The target was a nucleotidyltransferase from Thermoprotei: MAQTKEILKKIKKIILKVADEYGVEIDRIILFGSRARGDFEEHSDWDLLVVVKGHMNVKRKRELWYEIYRRINLPLDLLIVSYDDFERNRESVGFIYRYAIAEGRII

The starting binder was a nanobody, numbered sequentially along its chain: QVQLVESGGGLVQPGGSLRLSCAASGSTIKFLPMGWYRQAPGEQRESVASMLSPDTIYYADSVKGRFTISRDNAKNTVALQMNSLKPEDTAVYYCHAVSVPLGRGRQYWGQGTQVTVSS

Folding the sequences together gives this model.
């Protein structure tokens, strides 16, 4: 848990820095999956939901996604969504947003 | 869905050149972020060069001015021109592509091609 917390601090710093370079404001970052539950293995993915404020077209979303991935040298499963899409879909059954809400931790 | 096959690796002397090619099949790569990664024995895989869009290209500091990434949409390929090669460039080089449907990245990796820079 202490090692996980230090890694998450580094992840958060990188995500915020890249978002700033893209002129994008972050609403929240949610860790979910096995690392949020505590039942992960050493090679388990870091499952991250990044909620951004405002609209982001497909091209900018792709670029933001890849820049975050490139700078974080960890096995990432990264999902980037707008705040409006996050709120619209938070109750959808079987949707990944629902898992992030149910088990996720804001970092 | 997207399958990537690298070619062009080999043994070369310091100061030499190689051109790596990555052929994609299963889908067009025209608008996908693509890049080259490398991994030396006992080290983590590292980003070498990326083309996020036609006008947004990244190079690692260690390869700037020596390596050039390019894309040929008609052939559905990405290339890495490697000049002034150094022993430190010895690694397996991997082609990488990403699609981001609904904001979630799906990653595609080639099997890798060995580059060896040795006297």
């Amino acid at each position: 848990m202490a090692q996980t917390k230090e890694i998450l601090k580094k992840i958060k710093k990188i995500i915020l820095k890249v978002a700033d370079e893209y002129g994008v404001e972050i609403d929240r970052i949610i860790l979910f999956g096995s690392r949020a539950r505590g039942d992960f293995e050493e090679h388990s993915d870091w499952d991250l939901l990044v909620v951004v404020k405002g609209h982001m077209n497909v091209k900018r979303k792709r670029e933001l996604w890849y820049e975050i991935y490139r700078r974080i040298n960890l096995p990432l499963d990264l999902l980037i969504v707008s705040y409006d899409d996050f709120e619209r879909n938070r109750e959808s059954v079987g949707f990944i947003y629902r898992y992030a809400i149910a088990e996720g931790r804001i970092i | 869905q997207v399958q990537l096959v690298e070619s062009g690796g080999g043994l070369v002397q310091p100061g030499g050149s190689l051109r790596l090619s990555c052929a994609a099949s299963g889908s067009t790569i025209k608008f996908l972020p693509m890049g080259w990664y490398r991994q030396a024995p006992g080290e983590q895989r590292e980003s070498v060069a990326s083309m996020l869009s036609p006008d947004t290209i990244y190079y690692a500091d260690s390869v700037k001015g020596r390596f050039t990434i390019s894309r040929d949409n008609a052939k559905n390929t990405v290339a890495l021109q490697m000049n002034s090669l150094k022993p430190e460039d010895t690694a397996v080089y991997y082609c990488h592509a990403v699609s981001v449907p609904l904001g979630r990245g799906r990653q595609y990796w080639g099997q890798g091609t060995q580059v060896t820079v040795s006297s």

All structures and outcomes here were computed, not measured, and each effect reflects how a predicted interface was rated.

## Trial 1: Thr56Lys

Following Thr56Lys, the complex was predicted to be more stable, and the swap was kept. In the binder's CDR2, threonine had only grazed target Glu63, whereas lysine lightly touched both Glu63 and Tyr22. A long, positive side chain may have suited this acidic neighborhood, although no salt bridge appeared.

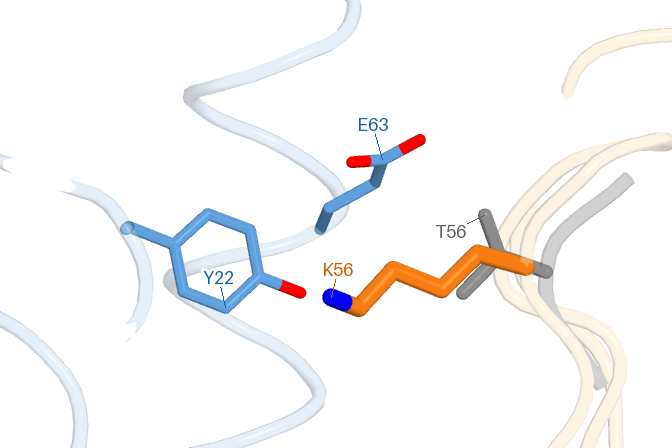
Thr56Lys beside target Tyr22 and Glu63, with the old side chain gray, the new one orange and target residues blue. Each close-up shows one of several predicted models, with close polar atoms joined by dashes; the description keeps to bonds found in a majority of the models.

## Trial 2: Leu102Val

Introducing Leu102Val sharply lowered predicted binding, and leucine stayed. This CDR3 residue had merely brushed target Tyr97, yet the valine variant could not be placed reliably on the target. So faint a contact did not explain the loss. Possibly valine, which branches next to the backbone, restricted the shape of the loop.

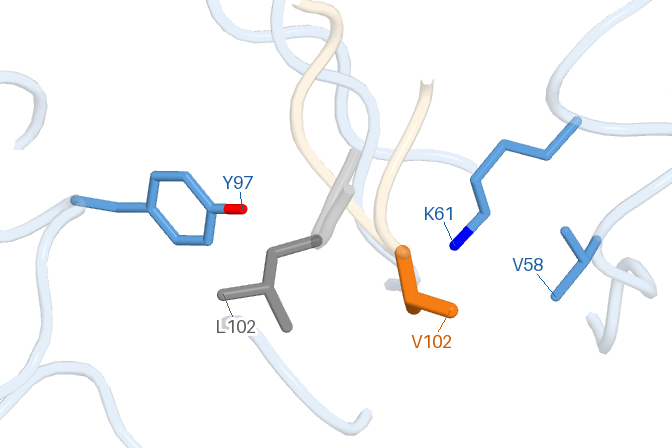
Leu102Val with target Val58, Lys61 and Tyr97.

## Trial 3: Gly103Asp and Gly105Ala

With Gly103Asp and Gly105Ala, the binder ranked below the best design so far in predicted binding, and the pair was dropped. In CDR3, Gly103 had hydrogen-bonded to target Ile80, backbone to backbone, while Gly105 had skimmed target Trp65 and Leu78. The variant had no dependable pose, and neither swap could be blamed individually.

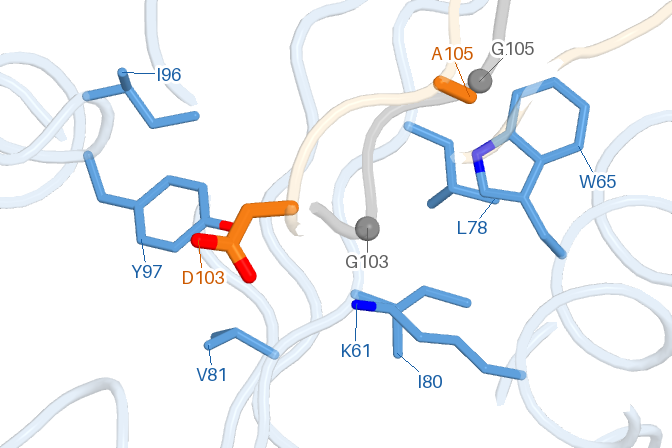
Gly103Asp and Gly105Ala among target residues including Lys61, Trp65, Leu78 and Ile80.

## Trial 4: Pro33Phe, Gly103Thr and Gly105Ala

Carrying Pro33Phe, Gly103Thr and Gly105Ala, the modelled complex appeared more stable than the best design so far, and all three were kept. In CDR1, Pro33 had rested against target Arg62 and Tyr66; phenylalanine met the aromatic Trp65, Tyr66 and Tyr69 of the same helix. Binder Ala105 made firmer contact with target Trp65, while Thr103 gave up the backbone bond to target Ile80 and only grazed Leu79.

The pose shifted too. Binder Leu32 settled against target Arg62, and binder Ser50 gained hydrogen bonds to target Tyr66. Binder Phe31, Ser47 and Ser53 lost their respective links to target Arg62, Arg70 and Glu63. Broader coverage of the aromatic patch plausibly helped, but no single swap could be credited.

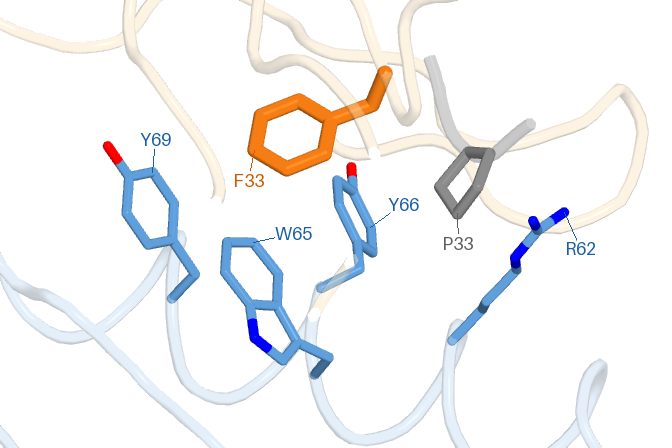
Pro33Phe with target Arg62, Trp65, Tyr66 and Tyr69.

## Trial 5: Leu102Gly

Applied to the best design so far, Leu102Gly was predicted to be roughly binding-neutral and was not adopted. In the shifted pose, leucine had lain against target Lys61, Arg62 and Trp65, of which glycine just reached Trp65.

Elsewhere, binder Val100 and Ala105 gained packing against target Trp65 and Tyr69 respectively, and binder Arg104 formed a salt bridge with target Asp47. Binder Phe33 and Val98 left Trp65, and binder Gln107 lost its hydrogen bond to Tyr69. Gains and losses apparently balanced.

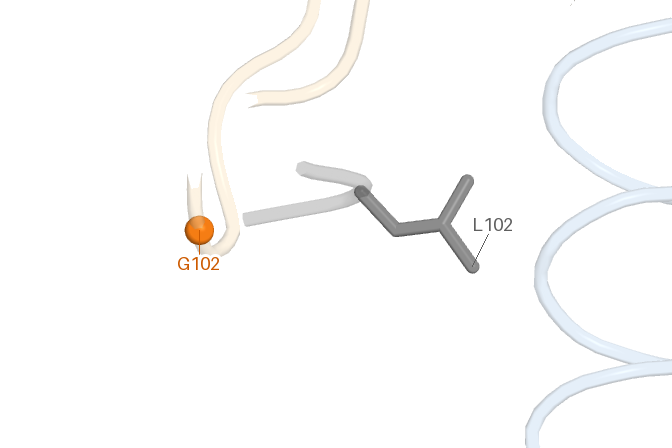
Leu102Gly, with the old binder laid onto the new pose.

## Trial 6: Phe33Trp, Ser50Lys and Leu102Val

Phe33Trp, Ser50Lys and Leu102Val yielded a much looser predicted binder and were discarded. No credible pose remained. Binder Phe33 had covered the aromatic patch, Ser50 in CDR2 had hydrogen-bonded to target Tyr66, and Leu102 had leaned on the same helix. Larger side chains at 33 and 50 may have crowded the interface, and Val102 had already fared badly alone.

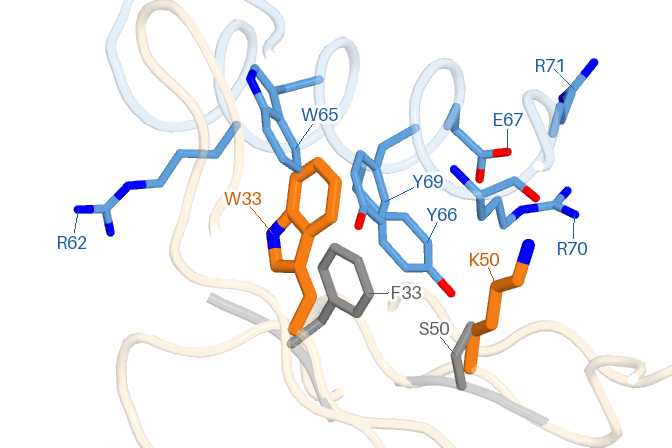
Phe33Trp and Ser50Lys laid onto the earlier pose, with target residues including Trp65, Tyr66, Tyr69 and Arg70.

## Trial 7: Ser50Lys, Leu52Phe and Val98Asn

Following Ser50Lys, Leu52Phe and Val98Asn, the complex was computed to be far less stable, and none was retained. Besides the Ser50 hydrogen bonds, the swaps put at risk the packing of CDR2 Leu52 against target Glu63 and Tyr66, and of CDR3 Val98 against target Trp65 and Tyr69. Added bulk or a polar amide against aromatic rings could have been costly, but the new pose was too uncertain to tell.

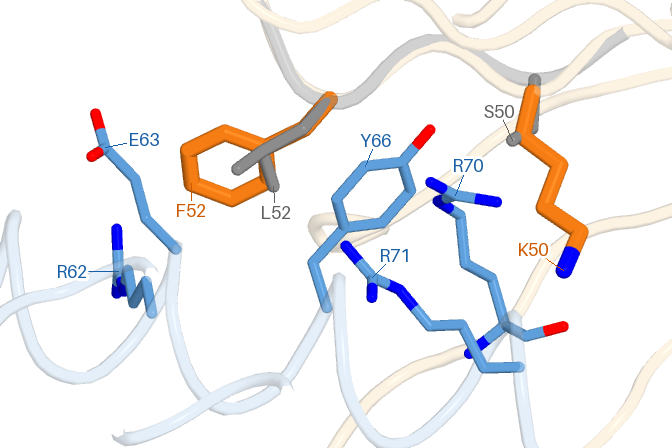
Ser50Lys and Leu52Phe laid onto the earlier pose, with target Arg62, Glu63, Tyr66, Arg70 and Arg71.

## Trial 8: Ile57Asp and Thr103Pro

Introducing Ile57Asp and Thr103Pro greatly lowered expected binding, and both were rejected. Ile57 in CDR2 had only brushed target Tyr66, as Thr103 in CDR3 had brushed target Leu79. These marginal contacts did not explain why the variant lacked a reliable pose. Either the new charge or proline's constraint on the backbone might have been responsible.

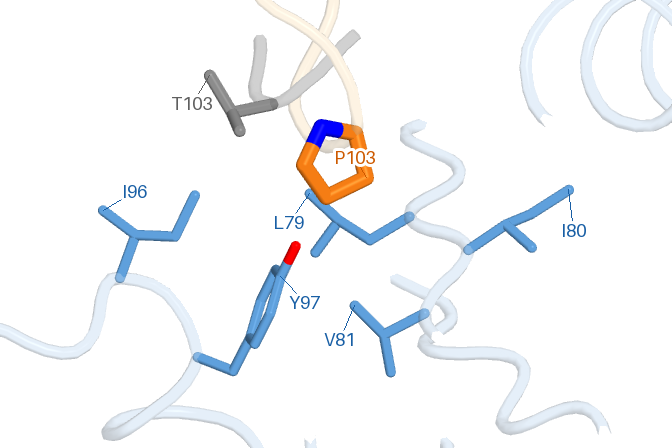
Thr103Pro with target Leu79, Ile80, Val81, Ile96 and Tyr97.

## Trial 9: Ser50Lys

With Ser50Lys alone, the binder was predicted to rank far below the best design so far, so serine remained. Serine had sat against target Tyr66 and hydrogen-bonded to it through backbone and side chain; lysine gave no trustworthy pose. It was probably too long for the space, and target Arg70 and Arg71 may have repelled its charge. This swap could have sufficed for the losses in trials 6 and 7.

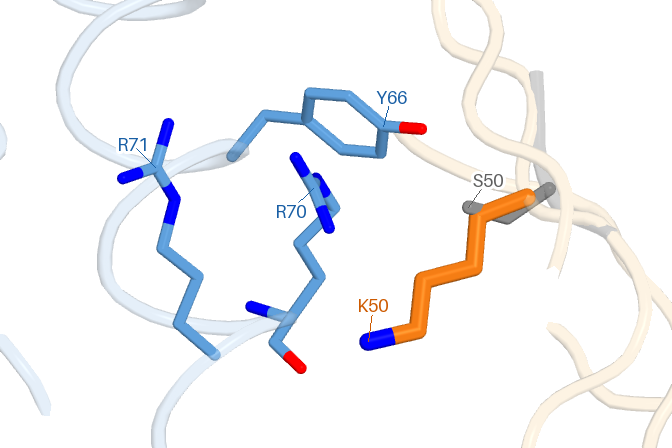
Ser50Lys laid onto the earlier pose, with target Tyr66, Arg70 and Arg71.

## Trial 10: Ser50Glu and Leu102Phe

Carrying Ser50Glu and Leu102Phe, the modelled complex appeared much less stable than the best design so far, and the pair was set aside. Its geometry was unresolved. Long side chains of either charge had now fared poorly beside target Tyr66, suggesting that size or lost hydrogen bonding mattered most. However, phenylalanine could also have disturbed the fit of binder position 102 against target Lys61, Arg62 and Trp65.

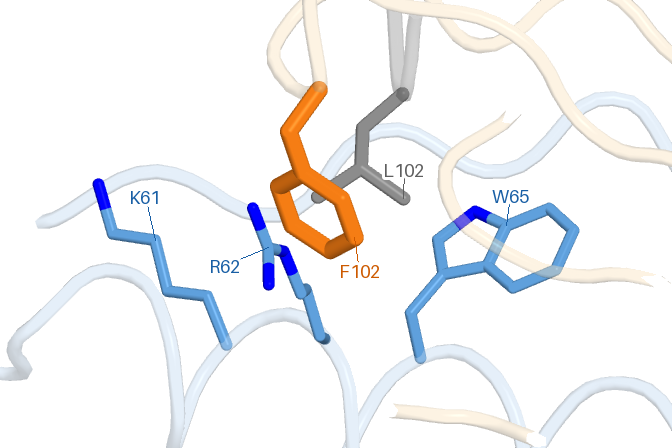
Leu102Phe with target Lys61, Arg62 and Trp65.

## Trial 11: Lys56Trp

Applied to the best design so far, Lys56Trp strongly disfavored predicted binding and was not kept. By this stage, binder Lys56 hydrogen-bonded to target Tyr22, lay along Tyr66 and Glu67, and formed a salt bridge with Glu67. The tryptophan variant found no convincing placement. Its rigid, neutral ring presumably could not replace a flexible chain ending in a positive charge.

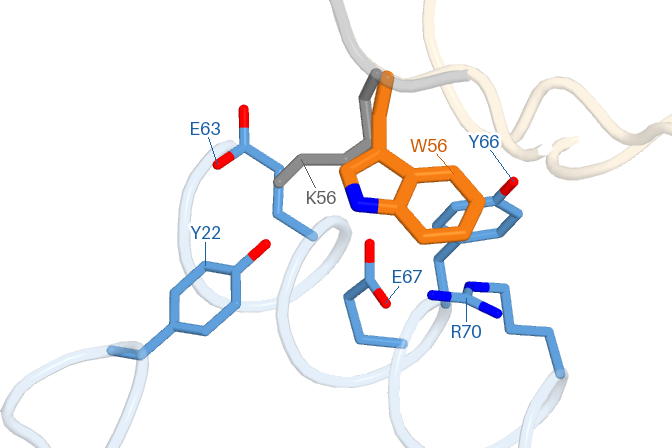
Lys56Trp laid onto the earlier pose, with target Tyr22, Glu63, Tyr66, Glu67 and Arg70.

## Trial 12: Leu32Asn and Lys56Asn

Leu32Asn and Lys56Asn yielded a far looser predicted binder, with no settled pose, and were dropped. Leu32 in CDR1 had offered a nonpolar surface to target Arg62 and Trp65, which a polar amide would imitate poorly. At binder position 56, the short, neutral asparagine could not preserve the salt bridge to target Glu67. Either change might have caused the loss.

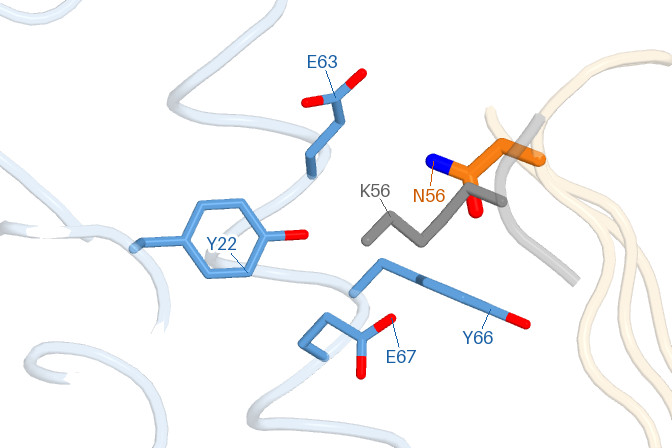
Lys56Asn with target Tyr22, Glu63, Tyr66 and Glu67.

## Trial 13: Lys56Asp and Leu102Ser

Following Lys56Asp and Leu102Ser, the complex was predicted to be much less stable, and neither swap was carried forward. The binder could not be positioned with confidence. Because position 102 had tolerated glycine, the charge reversal seemed the likelier cause: it replaced the partner of target Glu67 with a carboxylate that would repel it.

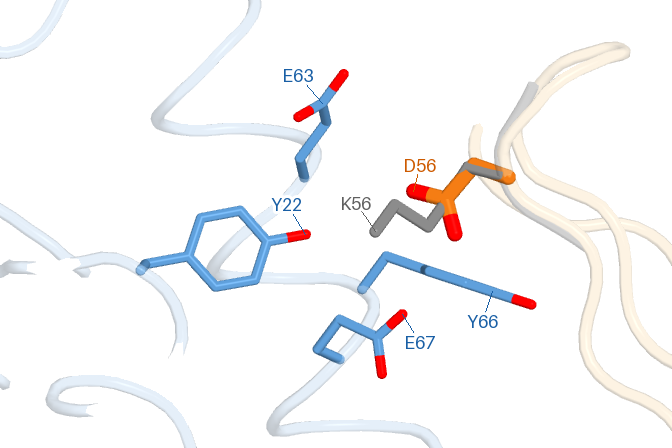
Lys56Asp laid onto the earlier pose, with target Tyr22, Glu63, Tyr66 and Glu67.

## Trial 14: Leu32Met and Leu52Asp

Introducing Leu32Met and Leu52Asp steeply lowered computed binding and left the pose in doubt, so both leucines stayed. Methionine preserved the nonpolar character facing target Arg62 and Trp65. Aspartate was the harsher change, putting a negative charge where binder Leu52 had touched target Glu63 and Tyr66. Repulsion and lost packing were plausible causes, though the swaps were not separated.

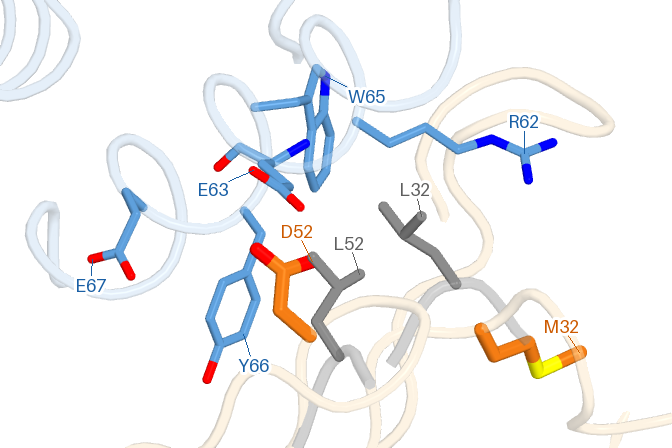
Leu52Asp and Leu32Met laid onto the earlier pose, with target Arg62, Glu63, Trp65, Tyr66 and Glu67.

## Trial 15: Phe33Tyr and Tyr58Leu

With Phe33Tyr and Tyr58Leu, the binder fell far below the best design so far in predicted binding, and both were discarded. One swap added a hydroxyl to the ring facing target Trp65, Tyr66 and Tyr69; the other removed a CDR2 ring that had rested on target Arg70. Burying a hydroxyl can be costly, and arginine pairs well with aromatic rings, but without a reliable pose both explanations remained conjecture.

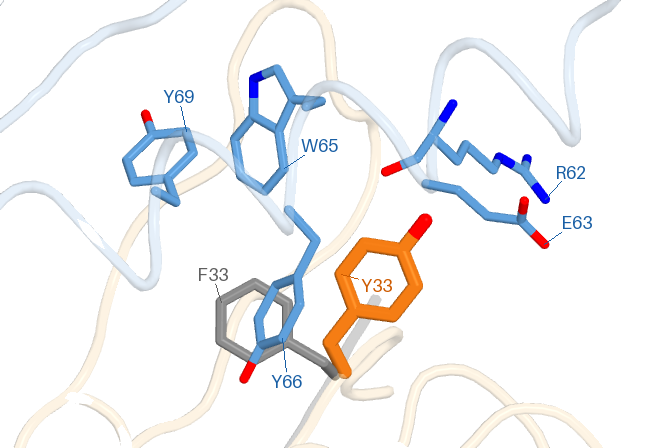
Phe33Tyr with target Arg62, Glu63, Trp65, Tyr66 and Tyr69.

## Trial 16: Pro101Ser and Thr103Asp

Carrying Pro101Ser and Thr103Asp, the modelled complex appeared more stable than the best design so far, and both CDR3 swaps were kept. Position 101 had no lasting target contact before or after. Where threonine had grazed target Leu79, Asp103 formed a salt bridge with target Lys61, restored the backbone bond to Ile80 and packed against Val81.

Binder Val100 and Arg104 gained packing against target Trp65 and Leu79 respectively, and the backbone of binder Ala105 bonded to target Tyr69. Binder Phe33 and Val98 left target Trp65, and binder Leu102 left target Lys61. The salt bridge probably helped, but Asp103 with Ala105 had fared worse in trial 3, so any benefit may have depended on Phe33 or Ser101 in the binder.

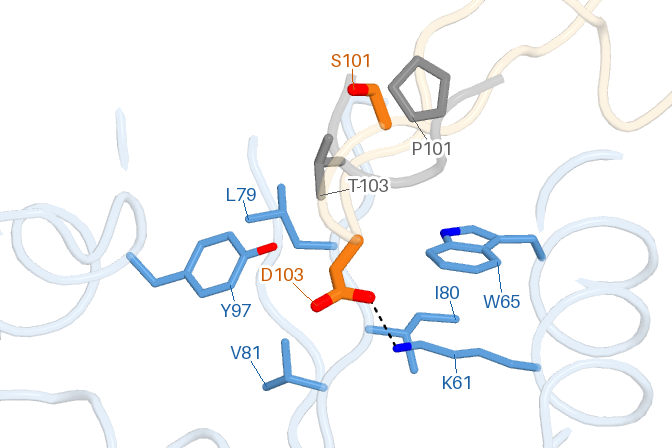
Thr103Asp and Pro101Ser with target residues including Lys61, Leu79, Ile80 and Val81.

## Trial 17: Leu102Gly and Ala105Pro

Applied to the best design so far, Leu102Gly and Ala105Pro favored predicted binding and were kept. Binder Leu102 no longer had a steady contact, and glycine lightly touched target Ile96. Pro105 retained alanine's packing against target Trp65 and Tyr69 and extended it to Leu78, but gave up the backbone hydrogen bonds to Tyr69 and Leu78.

Binder Asp103 lost its hold on target Ile80 and Val81, while framework Tyr37 gained a hydrogen bond to the backbone of target Arg70. Proline's nonpolar ring and rigidity, perhaps accommodated by the flexible glycine, may have outweighed the lost bonds.

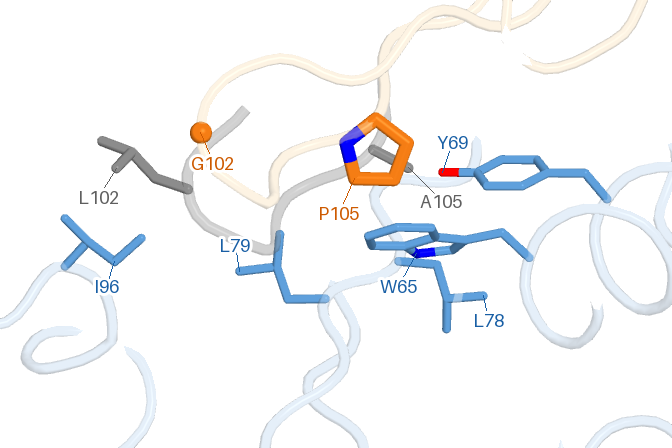
Ala105Pro and Leu102Gly with target Trp65, Tyr69, Leu78, Leu79 and Ile96.

## What the predictions favored

The design from trial 17 was the best overall and was predicted to bind far better than the start. It carried Pro33Phe, Thr56Lys, Pro101Ser, Leu102Gly, Gly103Asp and Gly105Pro, and its interface was modelled with confidence.

Its sequence was: QVQLVESGGGLVQPGGSLRLSCAASGSTIKFLFMGWYRQAPGEQRESVASMLSPDKIYYADSVKGRFTISRDNAKNTVALQMNSLKPEDTAVYYCHAVSVSGDRPRQYWGQGTQVTVSS

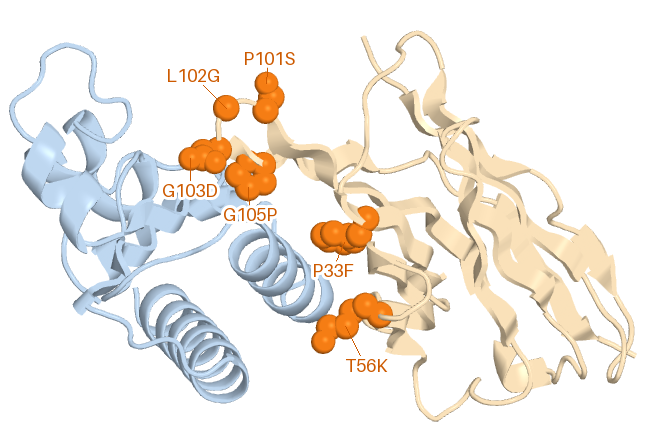
The final complex, with the target pale blue, the binder pale orange and side chains that differ from the start as orange spheres.

Above all, the predictions favored close, largely nonpolar coverage of target Trp65, Tyr66 and Tyr69, supplied by binder Leu32, Phe33, Leu52, Val98, Val100 and Pro105. They also favored a small hydrogen-bonding serine at binder position 50 against Tyr66, and the best design retained the aromatic Tyr58 against target Arg70. Complementary charges surrounded this core: binder Lys56 with target Glu67, binder Asp103 with target Lys61, and the unvaried binder Arg104 with target Asp77.

The clearest swaps to avoid, each tested alone, were lysine at 50, tryptophan at 56 and valine at 102, a position that accepted leucine or glycine. Combined swaps argued less directly against glutamate at 50, aspartate at 52, asparagine or aspartate at 56, and bulkier or more polar replacements for the binder's Phe33.